# A minibinder against a bacterial winged helix-turn-helix regulator

The target is a winged helix-turn-helix transcriptional regulator from bacteria.

Target sequence: MGAVARVDRVFDALGDPGRRALVATVAARGSATATELAAELPVTRQAVAKQLGVLMDAGLLQPTRVGRETRYRVTPEPFDDAAAWLVEMGARWDERLAALGRSLTRARASTSSVGVLQHRRTRGKPARPDDGAASGA

Starting binder: SNNKIMAVLDILEVEDEVRKNLGTDPEAVQKGARKFIERYGKSSDSGIRTAVRRNRFLLAVAKLLAAQ

Modelled complex:
Amino acid sequence: MGAVARVDRVFDALGDPGRRALVATVAARGSATATELAAELPVTRQAVAKQLGVLMDAGLLQPTRVGRETRYRVTPEPFDDAAAWLVEMGARWDERLAALGRSLTRARASTSSVGVLQHRRTRGKPARPDDGAASGA
Amino acid sequence: SNNKIMAVLDILEVEDEVRKNLGTDPEAVQKGARKFIERYGKSSDSGIRTAVRRNRFLLAVAKLLAAQ
Repeated sequence: MGAVARVDRVFDALGDPGRRALVATVAARGSATATELAAELPVTRQAVAKQLGVLMDAGLLQPTRVGRETRYRVTPEPFDDAAAWLVEMGARWDERLAALGRSLTRARASTSSVGVLQHRRTRGKPARPDDGAASGA
Repeated sequence: SNNKIMAVLDILEVEDEVRKNLGTDPEAVQKGARKFIERYGKSSDSGIRTAVRRNRFLLAVAKLLAAQ
């Protein structure tokens, strides 16, 4: 499976805040069992088991048997791929933010040229509806 | 290292915050952006530095919206 497909799976699997918290907790501990995760997070043991399954299917966690318990660790390679993808996306993001900055500057200059200061602006143009999950790419 | 893992997770949290709150609660977006910059601002990883630069710009935009 290629790096682009892995990045898509990372972002798909991590769209849920609960799954992000789970991965963050495993990463911070180094490894964790389902019981340890259920004790630390505001979720049931059953919910933890379900979310671990989703994360394993996405390739983000790997299980290891230690005695009678299963310990989970984060698989680092998909996150390295996601970080590299953020570098590529940064240039497009910067272009959009610069365009917004120019738009705000023109609006202020236009207000000054008509001699009206303190004119209320209702808001900038930062968002399109529902555009934002994957860095607004 | 856990830095890339945590940064990716935190970027996704910021993206959720922006989607939900930039228009209605830009102060929440400011708080999130500052926290990201504080945590990752000295990273040498190029992907993380790109994300920090984005959060600095996001902070500036959120400040402008909050001042209205």

All structures and binding effects here are computed predictions, presumably sensible estimates, but never measurements.

## Helix 1, the loop after it and helix 3

The first candidate carries G23→E in a binder loop, and predicted affinity falls sharply. G23 has no lasting contact with the target, yet the mutant cannot be placed reliably, so contacts do not explain the loss. Perhaps the loop needs a backbone shape that glycine adopts more easily. The starting binder remains the best design so far.

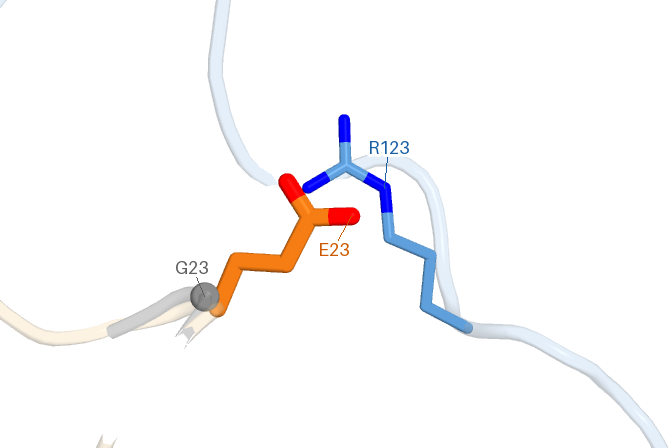
G23→E overlaid on the earlier pose near target R123, with the old side chain gray, the new one orange and target residues blue. Only one of the repeated predictions is pictured each time, with dashes for its possible hydrogen bonds; the text goes by what most predictions agree on, which may be fewer bonds.

With V8→A in the binder's helix 1, predicted affinity drops steeply. The valine nestles against target F79, A82 and A83, while the alanine version finds no convincing binding position. Removing two methyl groups probably leaves a gap in this hydrophobic patch, and V8 stays.

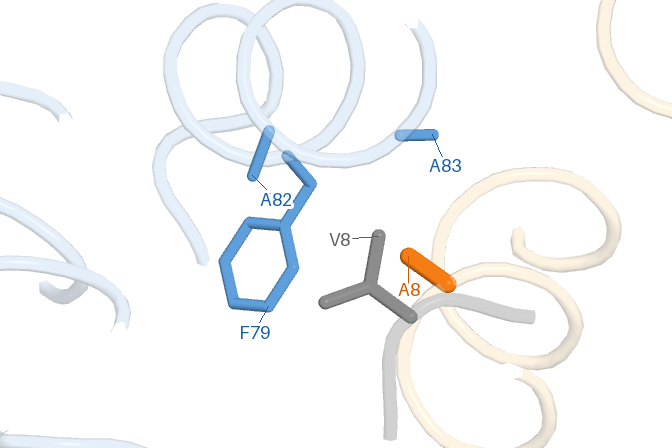
V8→A beside target F79, A82 and A83.

Next comes E15→F + F57→P, which lowers predicted affinity and is dropped. Binder E15 has no regular partner on the target, whereas F57 leans on target L97. The mutant's placement is uncertain. Proline lacks a backbone NH and could disrupt helix 3, although the effects of the two mutations cannot be separated.

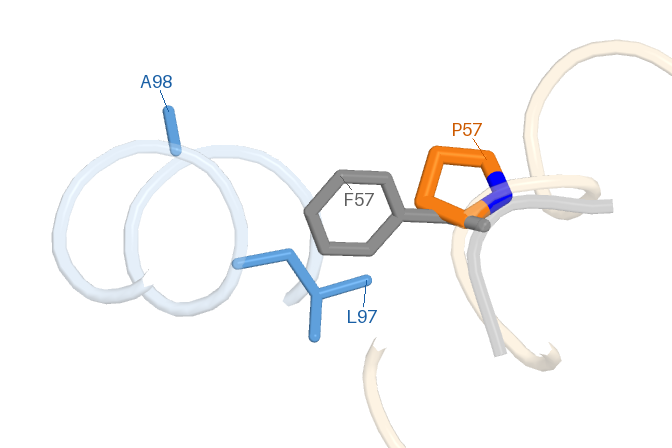
F57→P superimposed on the earlier pose, with target L97 and A98.

For R19→K + R53→M, predicted affinity falls. Binder R19 does not consistently reach the target, but R53 forms a salt bridge with target D94, which neutral methionine cannot reproduce. That may be why no clear complex emerges, though R19→K could contribute. Neither mutation is kept.

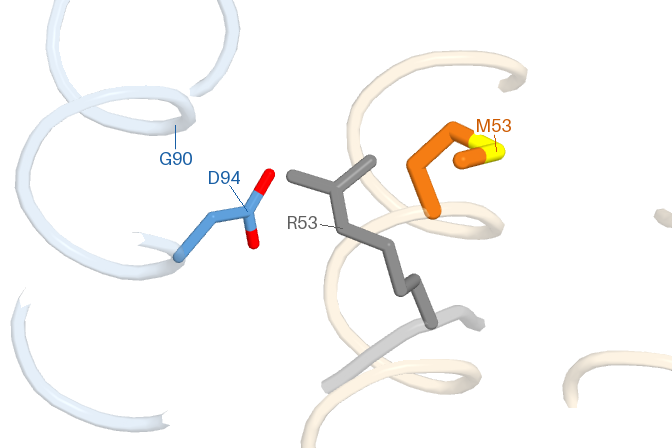
R53→M with target G90 and D94.

## Around target A83 to V87, and along binder helix 1

G47→E, in the binder's helix 3, raises predicted affinity. Glycine only grazes target A83 and V87, whereas glutamate rests against A83, A84 and V87. The methylene groups of a charged side chain can cover small nonpolar residues, and glutamate also favors a helix more than glycine does. Either property may help.

Elsewhere, binder I5 picks up target P76, binder L9 reaches target F79, and binder R54 gains a hydrogen bond to the backbone of target V87. Binder K4 loses its salt bridge to target D80, and binder V8 leaves target A82. This candidate becomes the best design so far.

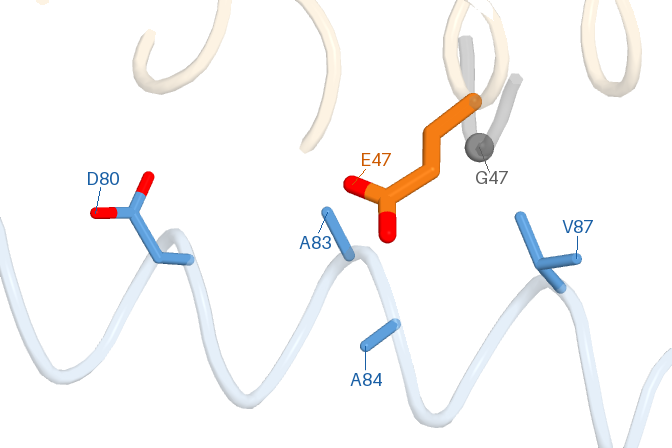
G47→E among target D80, A83, A84 and V87.

One turn along, T50→I brings a large fall in predicted affinity. Threonine lies against target V87, a seemingly suitable partner for isoleucine, yet the mutant has no dependable bound arrangement. The extra bulk may not fit, or the hydroxyl may matter within the binder. T50 is retained.

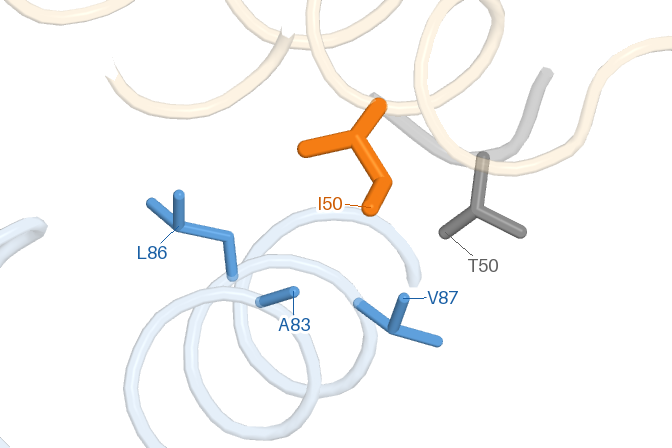
T50→I facing target A83, L86 and V87.

The candidate with V18→L, in helix 1, shows much lower predicted affinity and is set aside. Binder V18 makes no persistent target contact, so the interface offers no explanation for the poorly defined complex. Leucine might alter how the binder's own helices fit together.

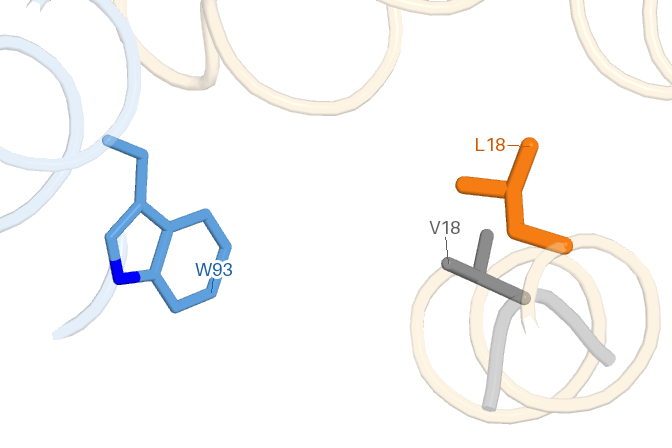
V18→L shown with target W93.

When I11→Y + E47→K are introduced, predicted affinity falls a long way. Beforehand, binder I11 touches target L86, and binder E47 covers target A83, A84 and V87. Afterward the binding position is unclear. Tyrosine may crowd its site, or the charge reversal may be unfavorable, but neither is tested alone. Both are discarded.

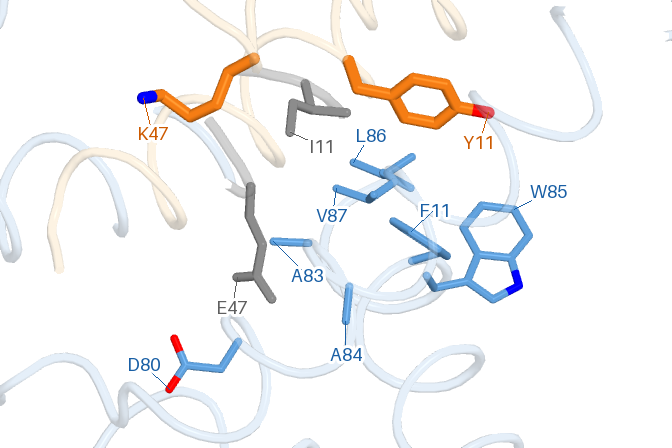
I11→Y + E47→K with target F11, D80, A83, A84, W85, L86 and V87.

## The middle of helix 3

F57→R sends predicted affinity sharply up. In the best design so far, the phenylalanine sits against target L97 and A98. Arginine preserves those contacts and also reaches target D94, forming a salt bridge, while binder R54 gives up its own bridge to D94. Arginine appears to suit this boundary between nonpolar and acidic surface because it has both a hydrocarbon stem and a positive tip. R57 is carried forward with E47.

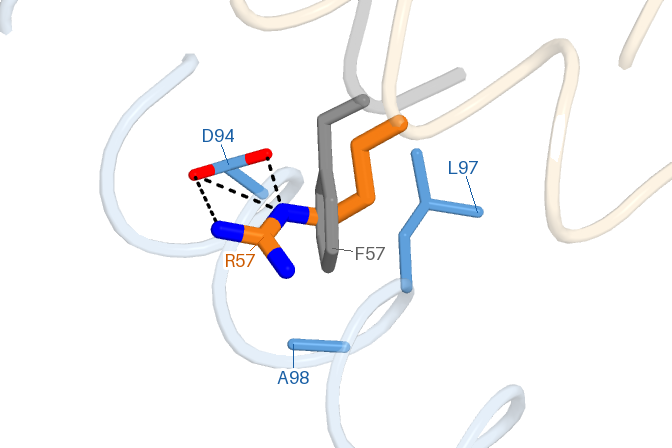
F57→R against target D94, L97 and A98.

Adding L22→I + A51→F makes predicted affinity rise. Binder loop position 22 has no settled target contact with either side chain. A51 has none either, but F51 extends to target A83, L86 and V87. Meanwhile binder K4 recovers its salt bridge with target D80, and binder I11 loses touch with target L86. Covering hydrophobic surface with the ring is a plausible source of the gain, although a contribution from I22 cannot be excluded. Both mutations join the best design so far.

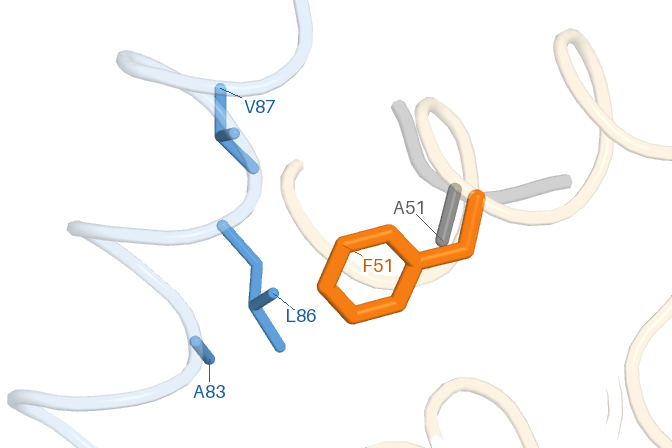
A51→F next to target A83, L86 and V87.

## The nonpolar face of helix 1, and position 57

Under V8→W, predicted affinity falls heavily. The valine now contacts target F79 and A83, and the tryptophan version cannot be positioned with confidence. Since alanine also does poorly, this looks like a site with a narrow size preference, underfilled by alanine and overfilled by tryptophan. V8 stays.

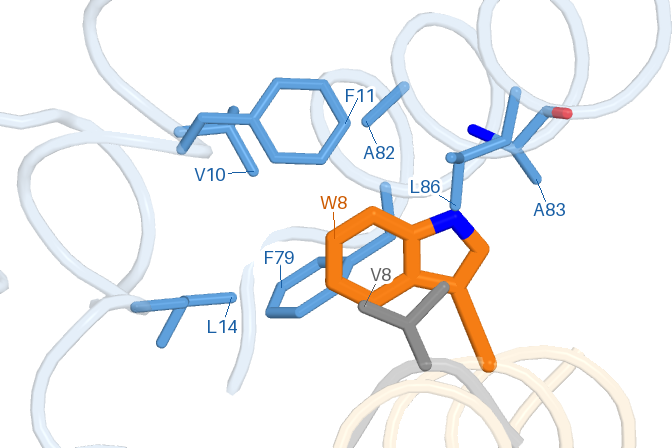
V8→W amid target V10, F11, L14, F79, A82, A83 and L86.

R57→Y cuts predicted affinity greatly and is not adopted. Arginine's packing against target D94, L97 and A98 gives way to an uncertain complex. Tyrosine offers a ring and a hydroxyl but no positive charge, so the missing salt bridge to D94 is a likely cause.

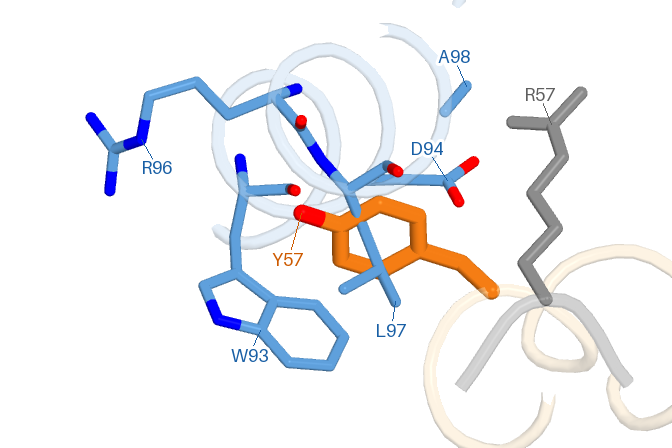
R57→Y laid over the earlier pose, with target W93, D94, R96, L97 and A98.

The pair L12→Y + R57→F produces a steep fall in predicted affinity. Binder L12 normally fits against target F11, L14 and R20, where tyrosine may be too large or too polar. Restoring F57 also removes the charge that pairs with target D94. Either could account for the lack of a clear binding mode, and both are rejected.

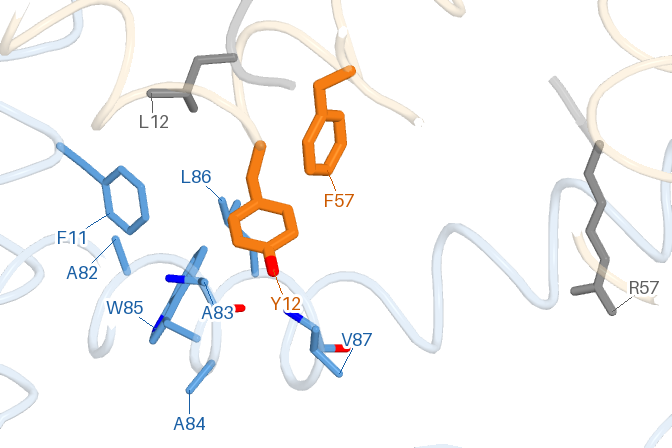
L12→Y + R57→F overlaid on the earlier pose, with target F11 and A82 through V87.

## The C-terminal end of helix 3

With L64→K, predicted affinity falls sharply. The leucine lies across target G101, L104 and R108, while the lysine variant has no trustworthy placement. Lysine would put a charge on largely nonpolar surface and close to the positive R108, both plausible penalties. The mutation is dropped.

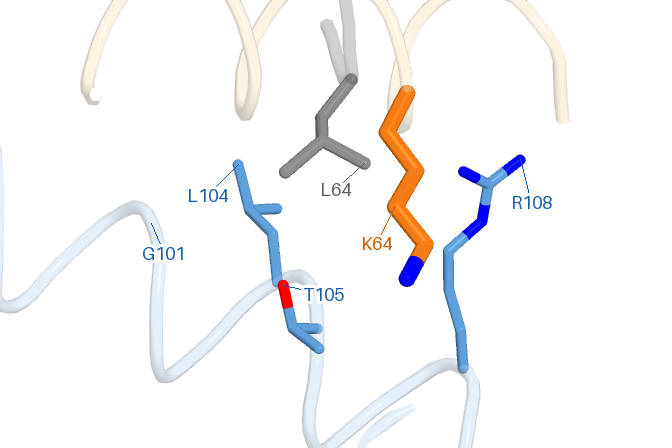
L64→K on the earlier pose, beside target G101, L104, T105 and R108.

At the same position, L64→I also lowers predicted affinity by a wide margin. No well-defined interface replaces leucine's contacts with target G101, L104 and R108. Isoleucine is just as large and similarly hydrophobic, but it branches nearer the backbone, which suggests that shape or helix preference matters here. L64 remains.

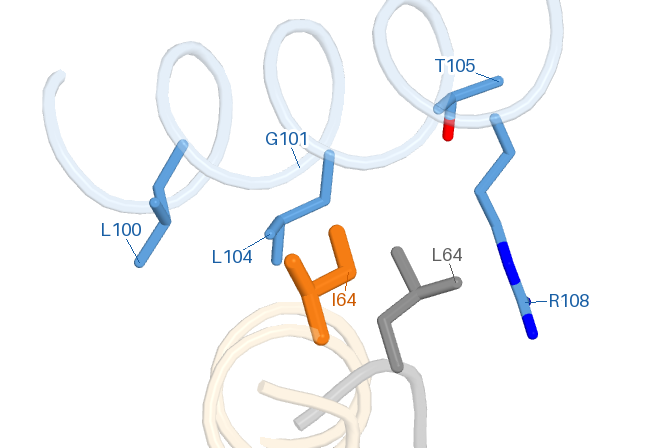
L64→I on the earlier pose, beside target L100, G101, L104, T105 and R108.

## The binder's N-terminus and position 54

The next candidate has I5→F + M6→K, and its predicted affinity is far lower. Binder I5 tucks against target V74, P76 and F79, and binder M6 covers target A24. The mutant's position is unresolved. A rigid ring might overcrowd the first site and a charge might suit the second poorly, but their shares of the loss are unknown. Neither is kept.

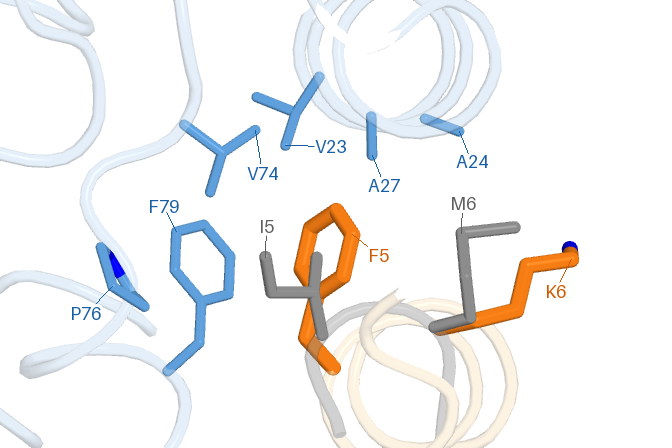
I5→F + M6→K with target V23, A24, A27, V74, P76 and F79.

R54→N leads to a large drop in predicted affinity. The arginine donates hydrogen bonds to the backbone of target L86 and V87 and stretches along V87, G90 and D94. Asparagine can donate hydrogen bonds too, but is probably too short to span this distance, and no reliable complex appears. R54 is retained.

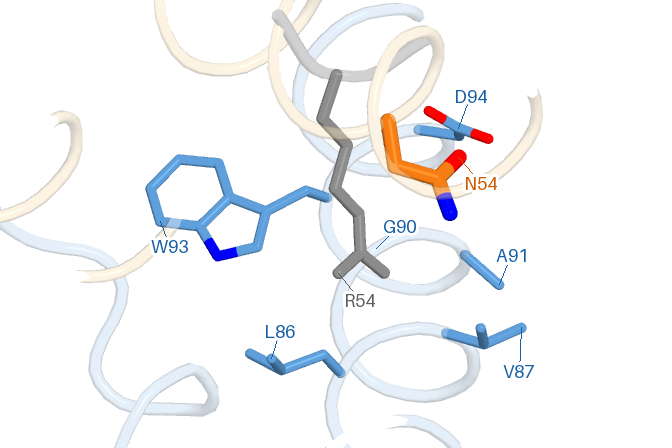
R54→N near target L86, V87, G90, A91, W93 and D94.

After N2→V, predicted affinity falls steeply. Binder N2 both touches target A27 and hydrogen-bonds to its backbone. Valine's side chain cannot make that bond, which may explain why the binder no longer settles into a definite position. N2 stays.

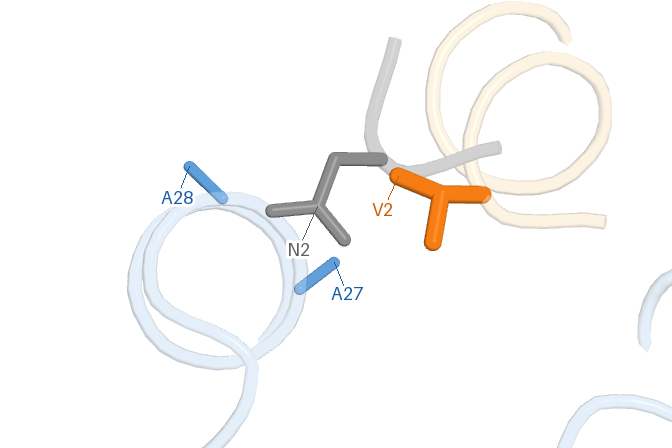
N2→V alongside target A27 and A28.

With R54→H, predicted affinity falls. This complex is still well enough defined to read: histidine rests on target W93, in place of arginine's backbone hydrogen bonds and its contacts along target V87, G90 and D94. Binder E47 also slips off target A84. The new aromatic contact apparently does not repay these losses, and the mutation is not adopted.

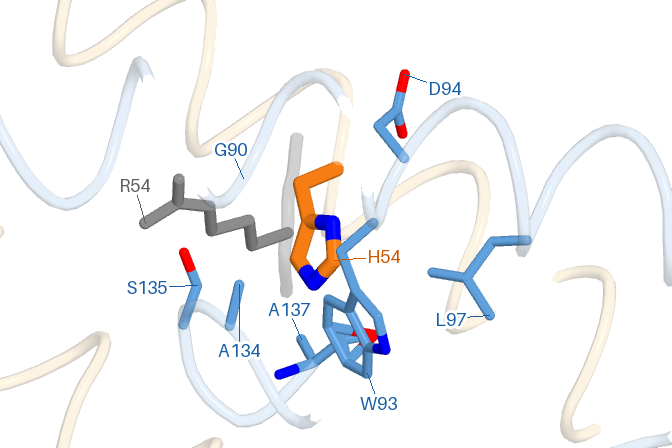
R54→H with target G90, W93, D94, L97, A134, S135 and A137.

## The whole interface

The best design overall carries L22→I + G47→E + A51→F + F57→R. Its predicted affinity is far above that of the starting binder, and its interface is modelled with confidence.

Final binder: SNNKIMAVLDILEVEDEVRKNIGTDPEAVQKGARKFIERYGKSSDSEIRTFVRRNRRLLAVAKLLAAQ

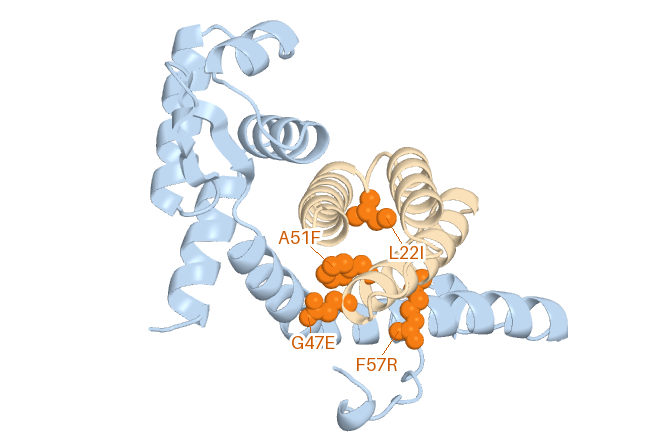
The final complex, with the target pale blue, the binder pale orange and the side chains that differ from the start as orange spheres.

The predictions favor a binder that lays two helices on the target, with closely fitted nonpolar side chains bordered by polar contacts. On helix 1, binder I5, V8, L9 and L12 cover the surface around target F11, L14, V23, V74 and F79, and position 8 prefers valine to both alanine and tryptophan. At the edges, binder N2 bonds to the backbone of target A27 and binder K4 pairs with target D80. Binder E13 and D16 pair with target R20, although these salt bridges are not tested by mutation.

On helix 3, the predictions favor glutamate at 47, threonine at 50 and, with the caveat that it arrives alongside I22, phenylalanine at 51, all gathered around target V87. They favor a long arginine at 54 to reach the target backbone, another at 57 to join target D94 and L97, and leucine at 64 against target L104.

The changes to avoid, on these predictions, are replacing either of those arginines with a neutral residue, removing the hydrogen bond at position 2, and resizing or charging side chains that already fit. Even the conservative L64→I is costly in the models, as are the mutations at binder V18 and G23, which have no regular contact with the target.